# Reading the interface of a minibinder against a phage tail assembly protein

The target is a phage tail assembly protein, and the sequence used here may be one domain of it.

Target sequence: METKTNEKLELVKDGSVTQKEGVVTFKKPYQFEGQTYESVDLSGIDDLTGDDLLEADRAYTASGQFSPLPEMTLAYAFSIAATVTQQPVEFYRALPAKEGLKIKNEVIRFLNN

The binder is a helical miniprotein of 94 residues.

Starting design: SKSALEIFLEFYDEVVKEYPEDSKYLKEFEDFIDSDELEKFLKSDFTSIEFYFFYDEQMEKFVEEFEDYNIKQVVSIEKLFNKVFSKFLEYKNQ

Backbone model:
Amino acid sequence: METKTNEKLELVKDGSVTQKEGVVTFKKPYQFEGQTYESVDLSGIDDLTGDDLLEADRAYTASGQFSPLPEMTLAYAFSIAATVTQQPVEFYRALPAKEGLKIKNEVIRFLNN
Amino acid sequence: SKSALEIFLEFYDEVVKEYPEDSKYLKEFEDFIDSDELEKFLKSDFTSIEFYFFYDEQMEKFVEEFEDYNIKQVVSIEKLFNKVFSKFLEYKNQ
């Protein structure tokens, strides 16, 4: 089940300037280490520190990848997501591909705004 | 002379042979990408950002069609596809 974020949300809608939800809802409940998750909340990206960004860069470097855009890789995005949600990076690395890509896209969207 | 697509696919084949553990995922992704679309892109004056968004769009379509893939496999494709791209850029700049 997905939240319909891009249909009814505008910048100035109910007298507030908010369109960012930060919640990624999984199509099917996700099982990780004996617990069931229906979503993750990435809204904490707005509170990242420079140290968190340096850790994401280290995660990219450790991946051994040679990307022209290091900050857009799965390794980088998952370090950010893990930090913000206080989950181990393995939480994100075990996701179904479609859900993991939704996480990456949401992280990138936050970072590029 | 060889087209941009032929050169890219030669580098693709080289990477596939170097990493047999991941080669089936990389090859399945290659077969998914429309060769005319890829060739049009390779012939364009693309930037590195445009290359990444081309890859990202193709990957999103791919995992929508092939729902059995997990993130570990996508990470492998991402890594190897970027390696092929780096070889192509090196060639293009010579």

The site on the target combines a loop, running roughly from Gly64 to Thr73, with helical surfaces that include Leu74, Phe78, Arg93, Ala97, Leu101 and Lys104. The binder faces it with helices 4 and 5. Every structure and binding effect described here comes from computation, and none is measured.

Each variant is compared with the baseline, the best design up to that point.

## E78D

What happens when the binder's Glu78, in helix 5, is shortened to aspartate?

Result: Computed binding goes down sharply. Glu78 hydrogen-bonds to the target's Gln65 and the backbone of Leu74, and lies against Thr73. The variant has no reliable pose, so its contacts cannot be read. Aspartate keeps the charge, which suggests that reach matters here.

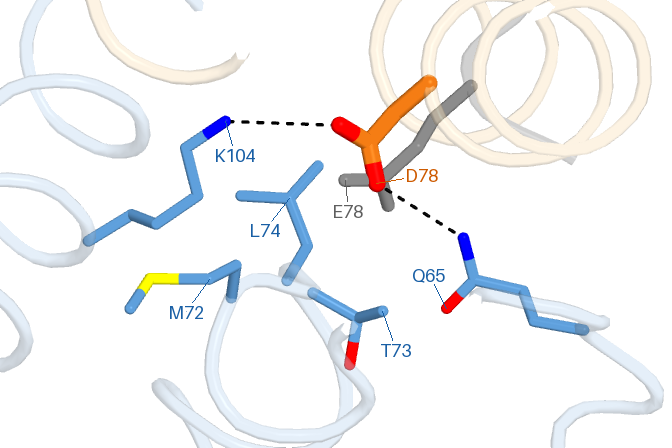
E78D near target Gln65, Thr73, Leu74 and Lys104, with the old side chain gray, the new one orange and target residues blue. These views use one predicted model apiece and draw its polar contacts as dashes; the discussion ignores those that don't recur across predictions.

## S48I

How does isoleucine fare in place of the binder's Ser48, in helix 4?

Result: The calculation favors it, and S48I enters the baseline. Serine only grazes the target's Pro68 and Leu69, whereas isoleucine packs against Leu69, plausibly a better match for this nonpolar stretch of loop. Elsewhere, binder Leu89 gains contact with target Pro68, while binder Tyr69 and Ile71 lose backbone hydrogen bonds to target Ala97 and Leu95.

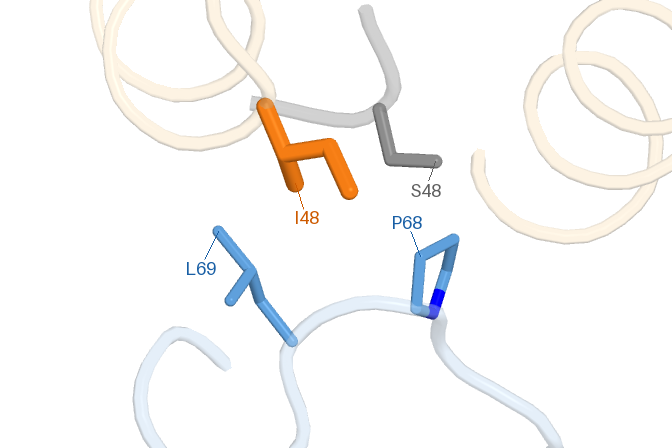
S48I beside target Pro68 and Leu69.

## E60S and K79M

What follows from pairing serine at binder position 60, in helix 4, with methionine at 79, in helix 5?

Result: The pair is predicted to diminish binding greatly. Glu60 hydrogen-bonds to the target's Asn105, but the shorter serine merely brushes Leu101. Met79 rests on target Gln65, as the lysine does. The binder also loses the Asn82 hydrogen bond to target Gln65 and the Phe85 contact with target Pro68. Neither mutation can be blamed alone.

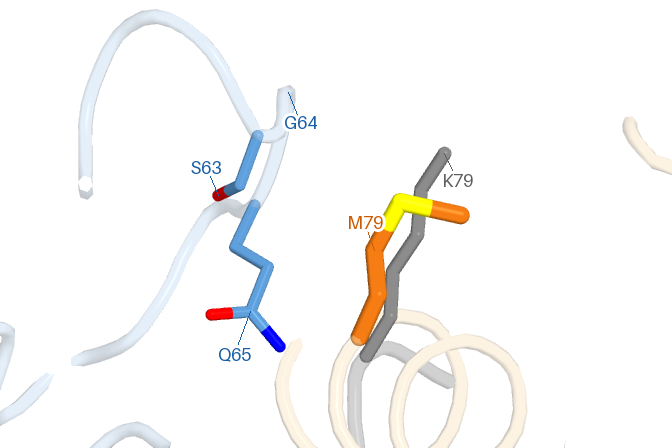
K79M beside target Ser63, Gly64 and Gln65.

## E78D with Ile48 present

How does aspartate at binder position 78 behave in the current baseline?

Result: Again, computed binding falls steeply. In this baseline, Glu78 forms a salt bridge with the target's Lys104 in addition to its bonds to Gln65 and the Leu74 backbone. Asp78 retains only the Gln65 hydrogen bond and no longer packs against Thr73 or Leu74. Being one carbon shorter probably prevents it from serving all these partners at once.

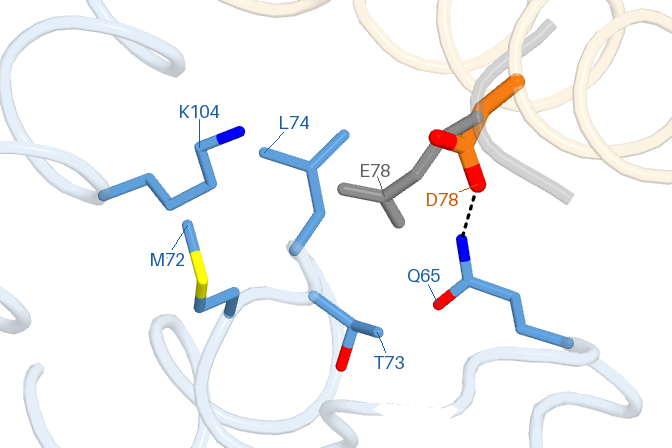
E78D among target Gln65, Thr73, Leu74 and Lys104.

## Y55M

What does exchanging the binder's Tyr55, in helix 4, for methionine do?

Result: The calculation strongly disfavors the exchange. Tyr55 makes only glancing contact with the target's Lys104, and methionine has no stable contact, so little changes directly. Farther away, binder Phe85 and Leu89 lose target Pro68, and binder Asn82 loses its bond to target Gln65. The tyrosine may help hold the binder's helices in position.

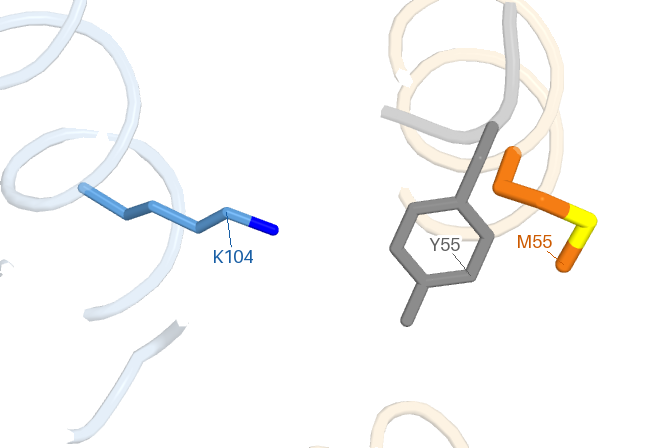
Y55M near target Lys104.

## K79I

What is the effect of isoleucine in place of the binder's Lys79?

Result: Computed binding drops a long way. Both side chains lie against the target's Gln65, but in the variant the binder's Asn82 loses its contacts with target Gln65 and Ser67. Isoleucine branches close to the backbone and may sit awkwardly in this helix, though the contacts do not establish that.

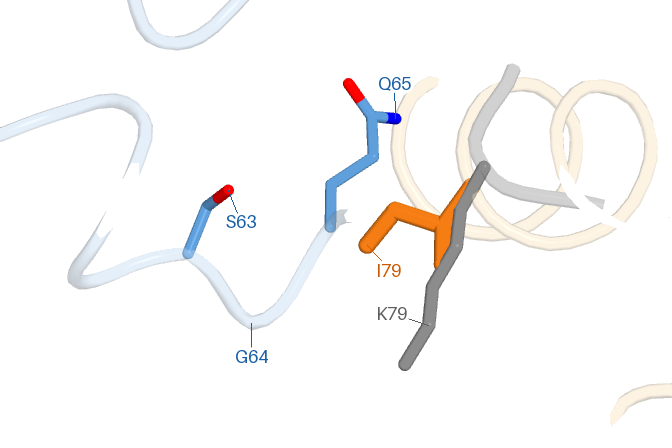
K79I beside target Ser63, Gly64 and Gln65.

## E78Y

How does tyrosine compare with glutamate at binder position 78?

Result: Tyrosine is heavily disfavored by the calculation. No trustworthy pose emerges, leaving its contacts unknown. A bulky, neutral ring cannot reproduce the salt bridge to the target's Lys104. Together with the aspartate variants, this suggests that the position needs both the charge and the length of glutamate.

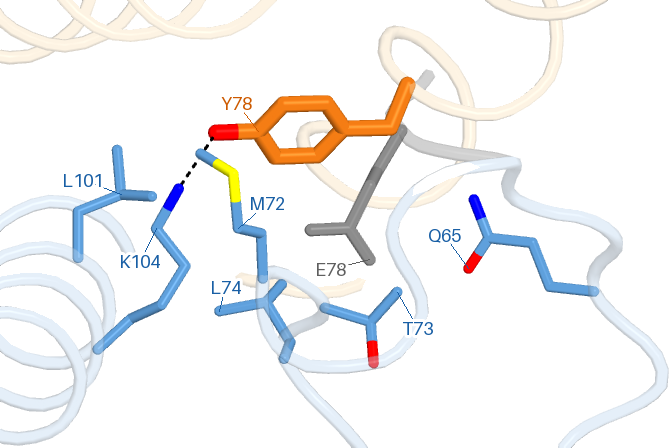
E78Y near target Gln65, Thr73, Leu74 and Lys104.

## D56L

What happens when the binder's Asp56, in helix 4, becomes leucine?

Result: A large loss of binding is predicted. Asp56 forms a salt bridge with the target's Lys104, and leucine is similar in shape but uncharged. The variant's placement is uncertain, but a reasonable inference is that this lysine needs acidic partners at both binder positions 56 and 78.

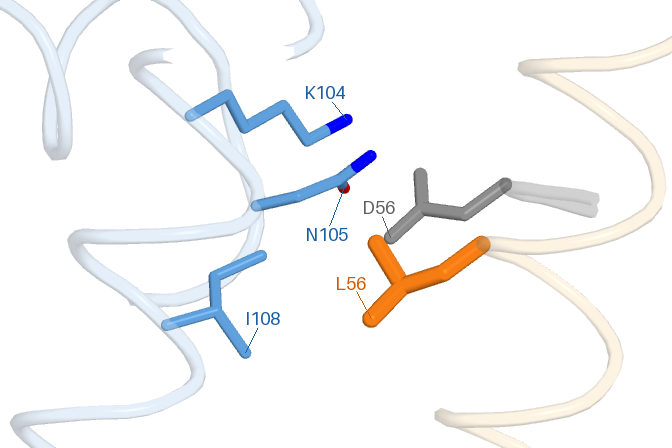
D56L, with the variant laid onto the earlier design's pose, near target Lys104, Asn105 and Ile108.

## L89F

What comes of replacing the binder's Leu89, late in helix 5, with phenylalanine?

Result: Computed binding goes down markedly. Leu89 rests against the target's Pro68, while Phe89 finds no lasting contact. Both are hydrophobic, so shape is the likelier issue: the rigid ring may not fit where leucine does.

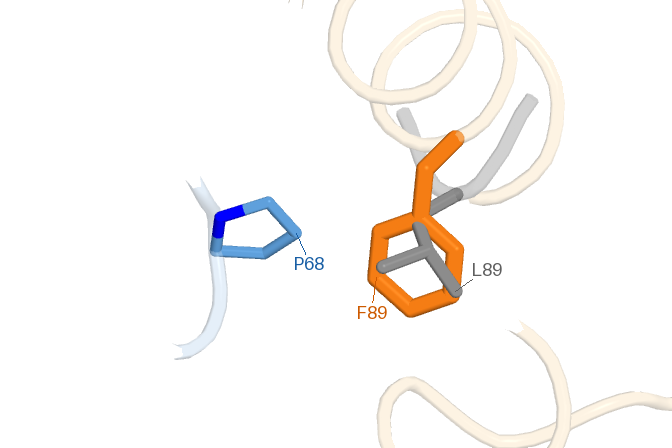
L89F near target Pro68.

## V75M and N82S

How does the binder respond to methionine at 75 and serine at 82, both in helix 5?

Result: The pair is predicted to boost binding, and both mutations join the baseline. Val75 touches only the target's Leu74, whereas Met75 also reaches Ala75, Phe78 and Arg93. Ser82 gives up the asparagine's contacts with target Gln65 and Ser67 and just skims Phe66. Binder Glu78 also loses its bond to target Gln65. Fuller coverage of a largely hydrophobic patch is an appealing explanation, but neither mutation is tested alone.

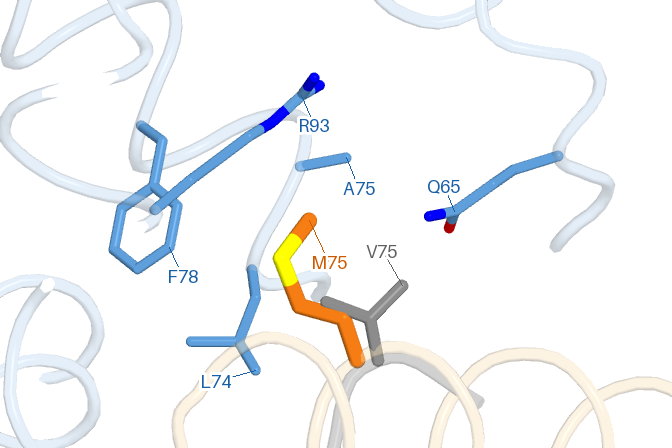
V75M among target Gln65, Leu74, Ala75, Phe78 and Arg93.

## K79L

What does leucine do at binder position 79?

Result: Computed binding is essentially unchanged, and the baseline keeps lysine. Leu79 touches the target's Phe66 as well as Gln65, while binder Lys72 loses contact with target Arg93. The lysine's charge thus seems dispensable here. The contrast with isoleucine could reflect side-chain shape, but the baseline has also changed between the two variants.

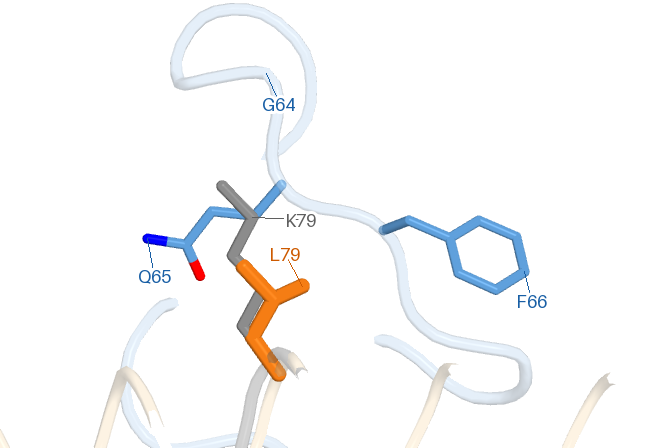
K79L beside target Gly64, Gln65 and Phe66.

## N70H

What happens with histidine at binder position 70, in the loop before helix 5?

Result: The calculation has no clear preference, so asparagine stays. Asn70 scarcely meets the target's Ala97. His70 packs against target Ala94 and hydrogen-bonds to its backbone, and binder Tyr69 regains its backbone bond to target Ala97. These additions may only repay the cost of displacing water from polar groups.

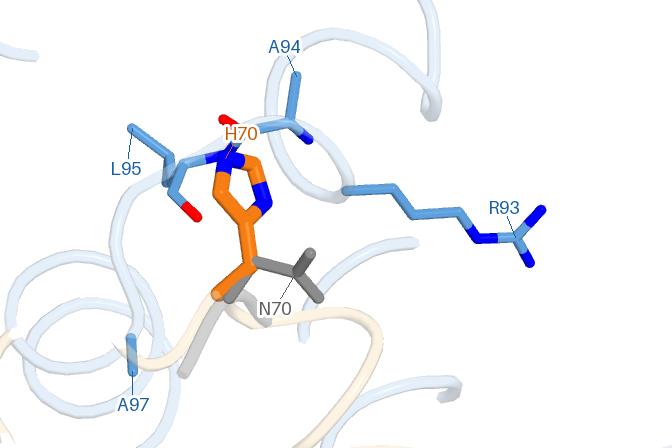
N70H near target Arg93, Ala94, Leu95 and Ala97.

## F53S and M75F

What is the combined effect of serine at binder position 53, in helix 4, and phenylalanine at 75?

Result: Together they are predicted to diminish binding. Phe53 packs against the target's Met72, a contact that serine does not maintain. Phe75 touches the same target residues as methionine. Uncovering Met72 is a plausible cause, although a poorer fit of the new ring cannot be excluded.

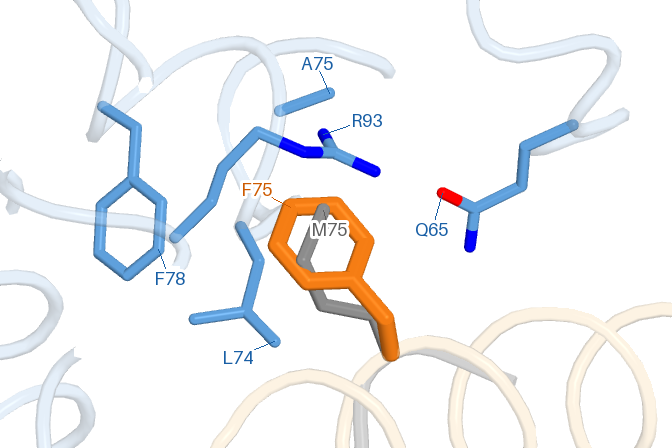
M75F among target Leu74, Ala75, Phe78 and Arg93.

## N70T

How does threonine fare at the binder's loop position 70?

Result: Computed binding goes up, and N70T is carried into the baseline. Like asparagine, threonine only brushes the target's Ala97, so the contacts do not explain the gain. It may steady the turn into helix 5, a role threonine often plays at the start of a helix.

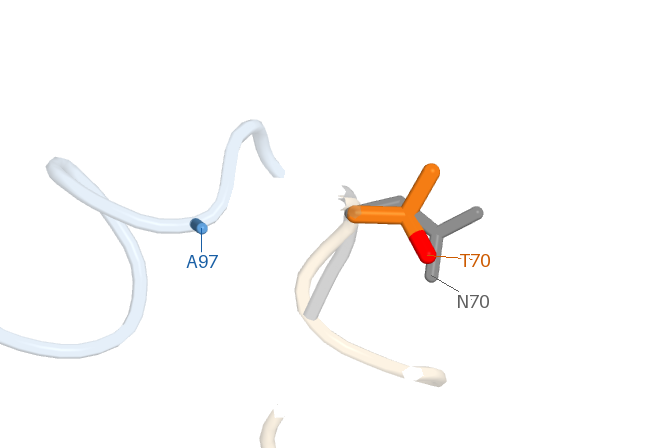
N70T near target Ala97.

## S86G

What happens when the binder's Ser86, in helix 5, is reduced to glycine?

Result: Predicted binding holds about level, and the baseline is retained. Ser86 hydrogen-bonds to the backbone of the target's Phe66, while glycine makes only faint contact with Phe66 and Pro68. That bond apparently contributes little.

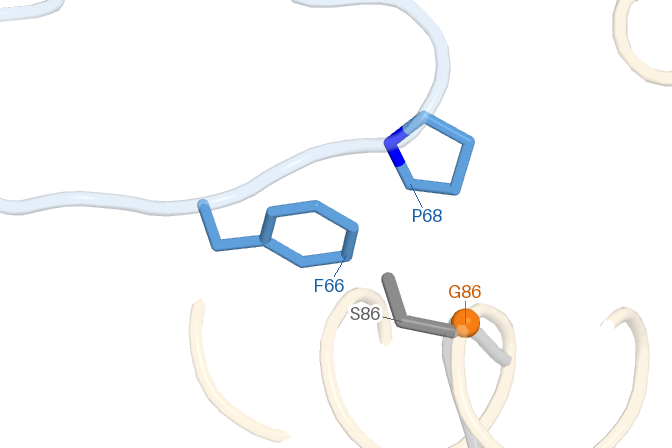
S86G near target Phe66 and Pro68.

## S82R

What does a long, charged arginine do at binder position 82?

Result: It is neither favored nor disfavored by the calculation, so serine remains. In this baseline, Ser82 lies against the target's Ser67. Arginine adds hydrogen bonds to Ser67 and the backbones of Pro68 and Leu69, and reaches Thr73. Meanwhile, binder Tyr52 shifts its hydrogen bond from target Ser67 to the Pro68 backbone, and binder Phe85 loses contact with that proline. Gains and losses may cancel.

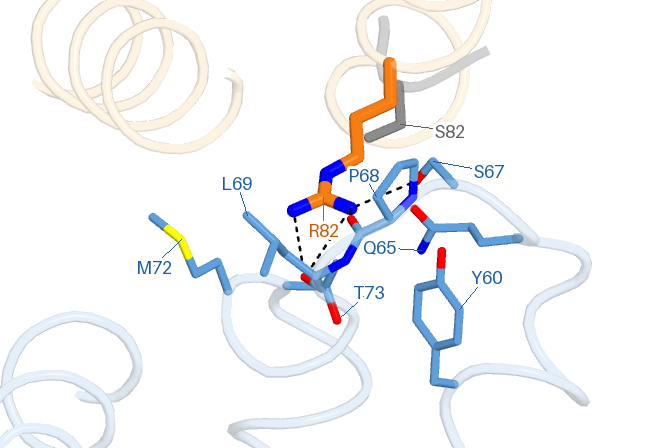
S82R among target Ser67, Pro68, Leu69 and Thr73.

## Y52Q and Y55H

What follows when two tyrosines in the binder's helix 4 become glutamine and histidine?

Result: Computed binding goes down. Gln52 keeps the tyrosine's packing against the target's Leu69 and Met72 but lacks its hydrogen bond to Ser67. His55 loses the slight touch on target Lys104. Either mutation could be responsible, and the outcome agrees with the earlier hint that Tyr55 plays a supporting role.

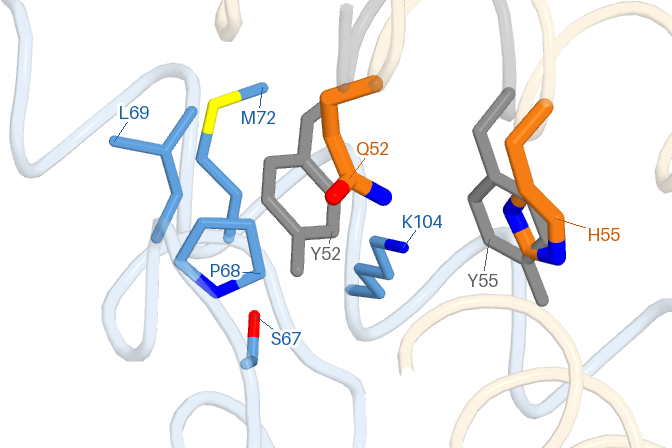
Y52Q and Y55H near target Ser67, Leu69, Met72 and Lys104.

## I71M and S82N

How does methionine at binder position 71, early in helix 5, combine with a return to asparagine at 82?

Result: The calculation disfavors this variant. Like isoleucine, Met71 contacts the target's Leu74, Phe78, Arg93, Ala97 and Gly100, and Asn82 lies against target Ser67 as serine does. Binder Val74, however, loses contact with target Leu74. The packing may have loosened, but the two mutations cannot be separated.

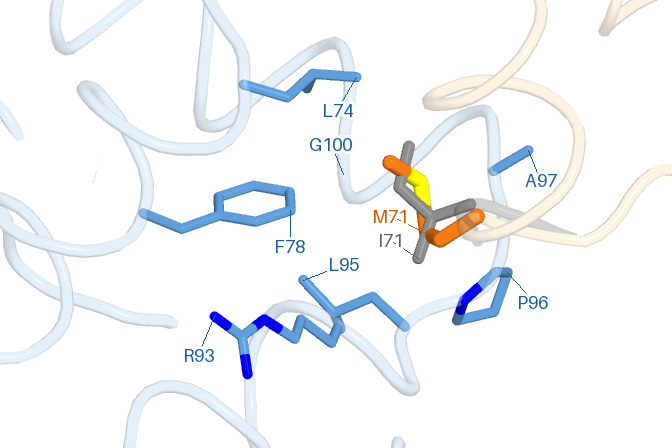
I71M among target Leu74, Phe78, Arg93, Ala97 and Gly100.

## S86F

What is the effect of phenylalanine at binder position 86?

Result: Computed binding stays much the same, and serine is kept. The ring trades the hydrogen bond to the target's Phe66 backbone for packing against Pro68, while binder Phe85 and Ser82 lose their contacts with the target. With glycine also neutral, this position appears tolerant of size.

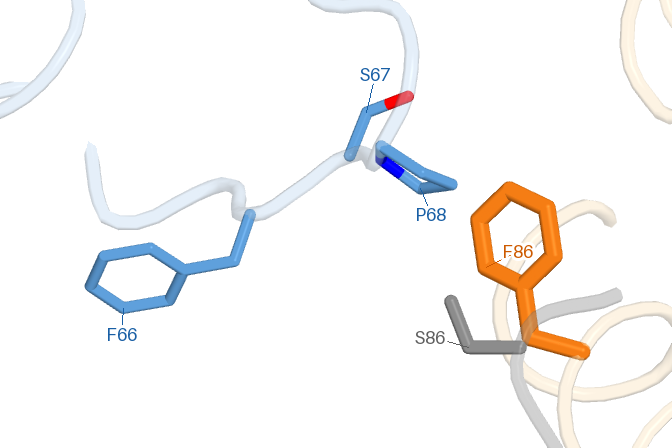
S86F near target Phe66, Ser67 and Pro68.

## The resulting design

The best design carries S48I, N70T, V75M and N82S. It is predicted to bind far better than the starting design, and its interface is modelled with confidence.

Final sequence: SKSALEIFLEFYDEVVKEYPEDSKYLKEFEDFIDSDELEKFLKSDFTIIEFYFFYDEQMEKFVEEFEDYTIKQVMSIEKLFSKVFSKFLEYKNQ

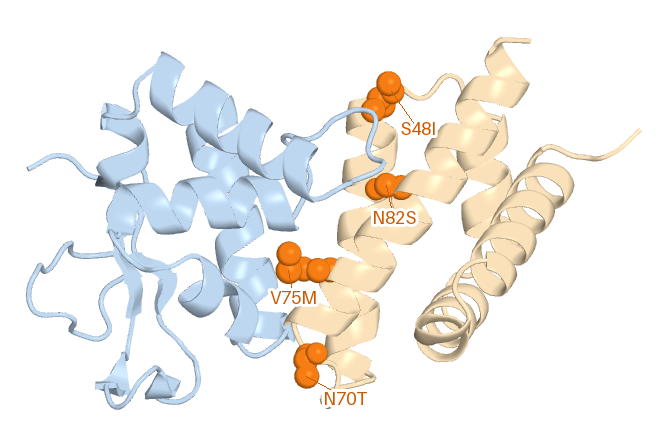
The whole final complex, with the target pale blue, the binder pale orange and side chains that differ from the start as orange spheres.

## What this target wants from a binder

The predictions favor acidic side chains facing the target's Lys104, supplied by binder Asp56 and Glu78. Shortening Glu78, or replacing either acid with the uncharged residues tried, is strongly disfavored. Binder Glu60 and Glu64 add polar contacts with target Asn105 and Lys98, though their individual worth is untested.

Around this charged center, the models favor well-fitted nonpolar packing. Binder Ile48, Ile49, Tyr52 and Phe53 cover the target loop at Pro68, Leu69 and Met72, with binder Phe85 and Leu89 also meeting the proline. Binder Ile71 and Met75 cover the patch around target Leu74 and Phe78. Shape appears to count as much as hydrophobicity, since phenylalanine at binder position 89 and isoleucine at 79 are both best avoided.

The calculations also favor binder Tyr55 and Thr70, which hardly touch the target and may support the binder's own structure. Extra contacts from histidine at 70, leucine at 79 or arginine at 82 bring no predicted gain, and position 86 accepts both small and large side chains.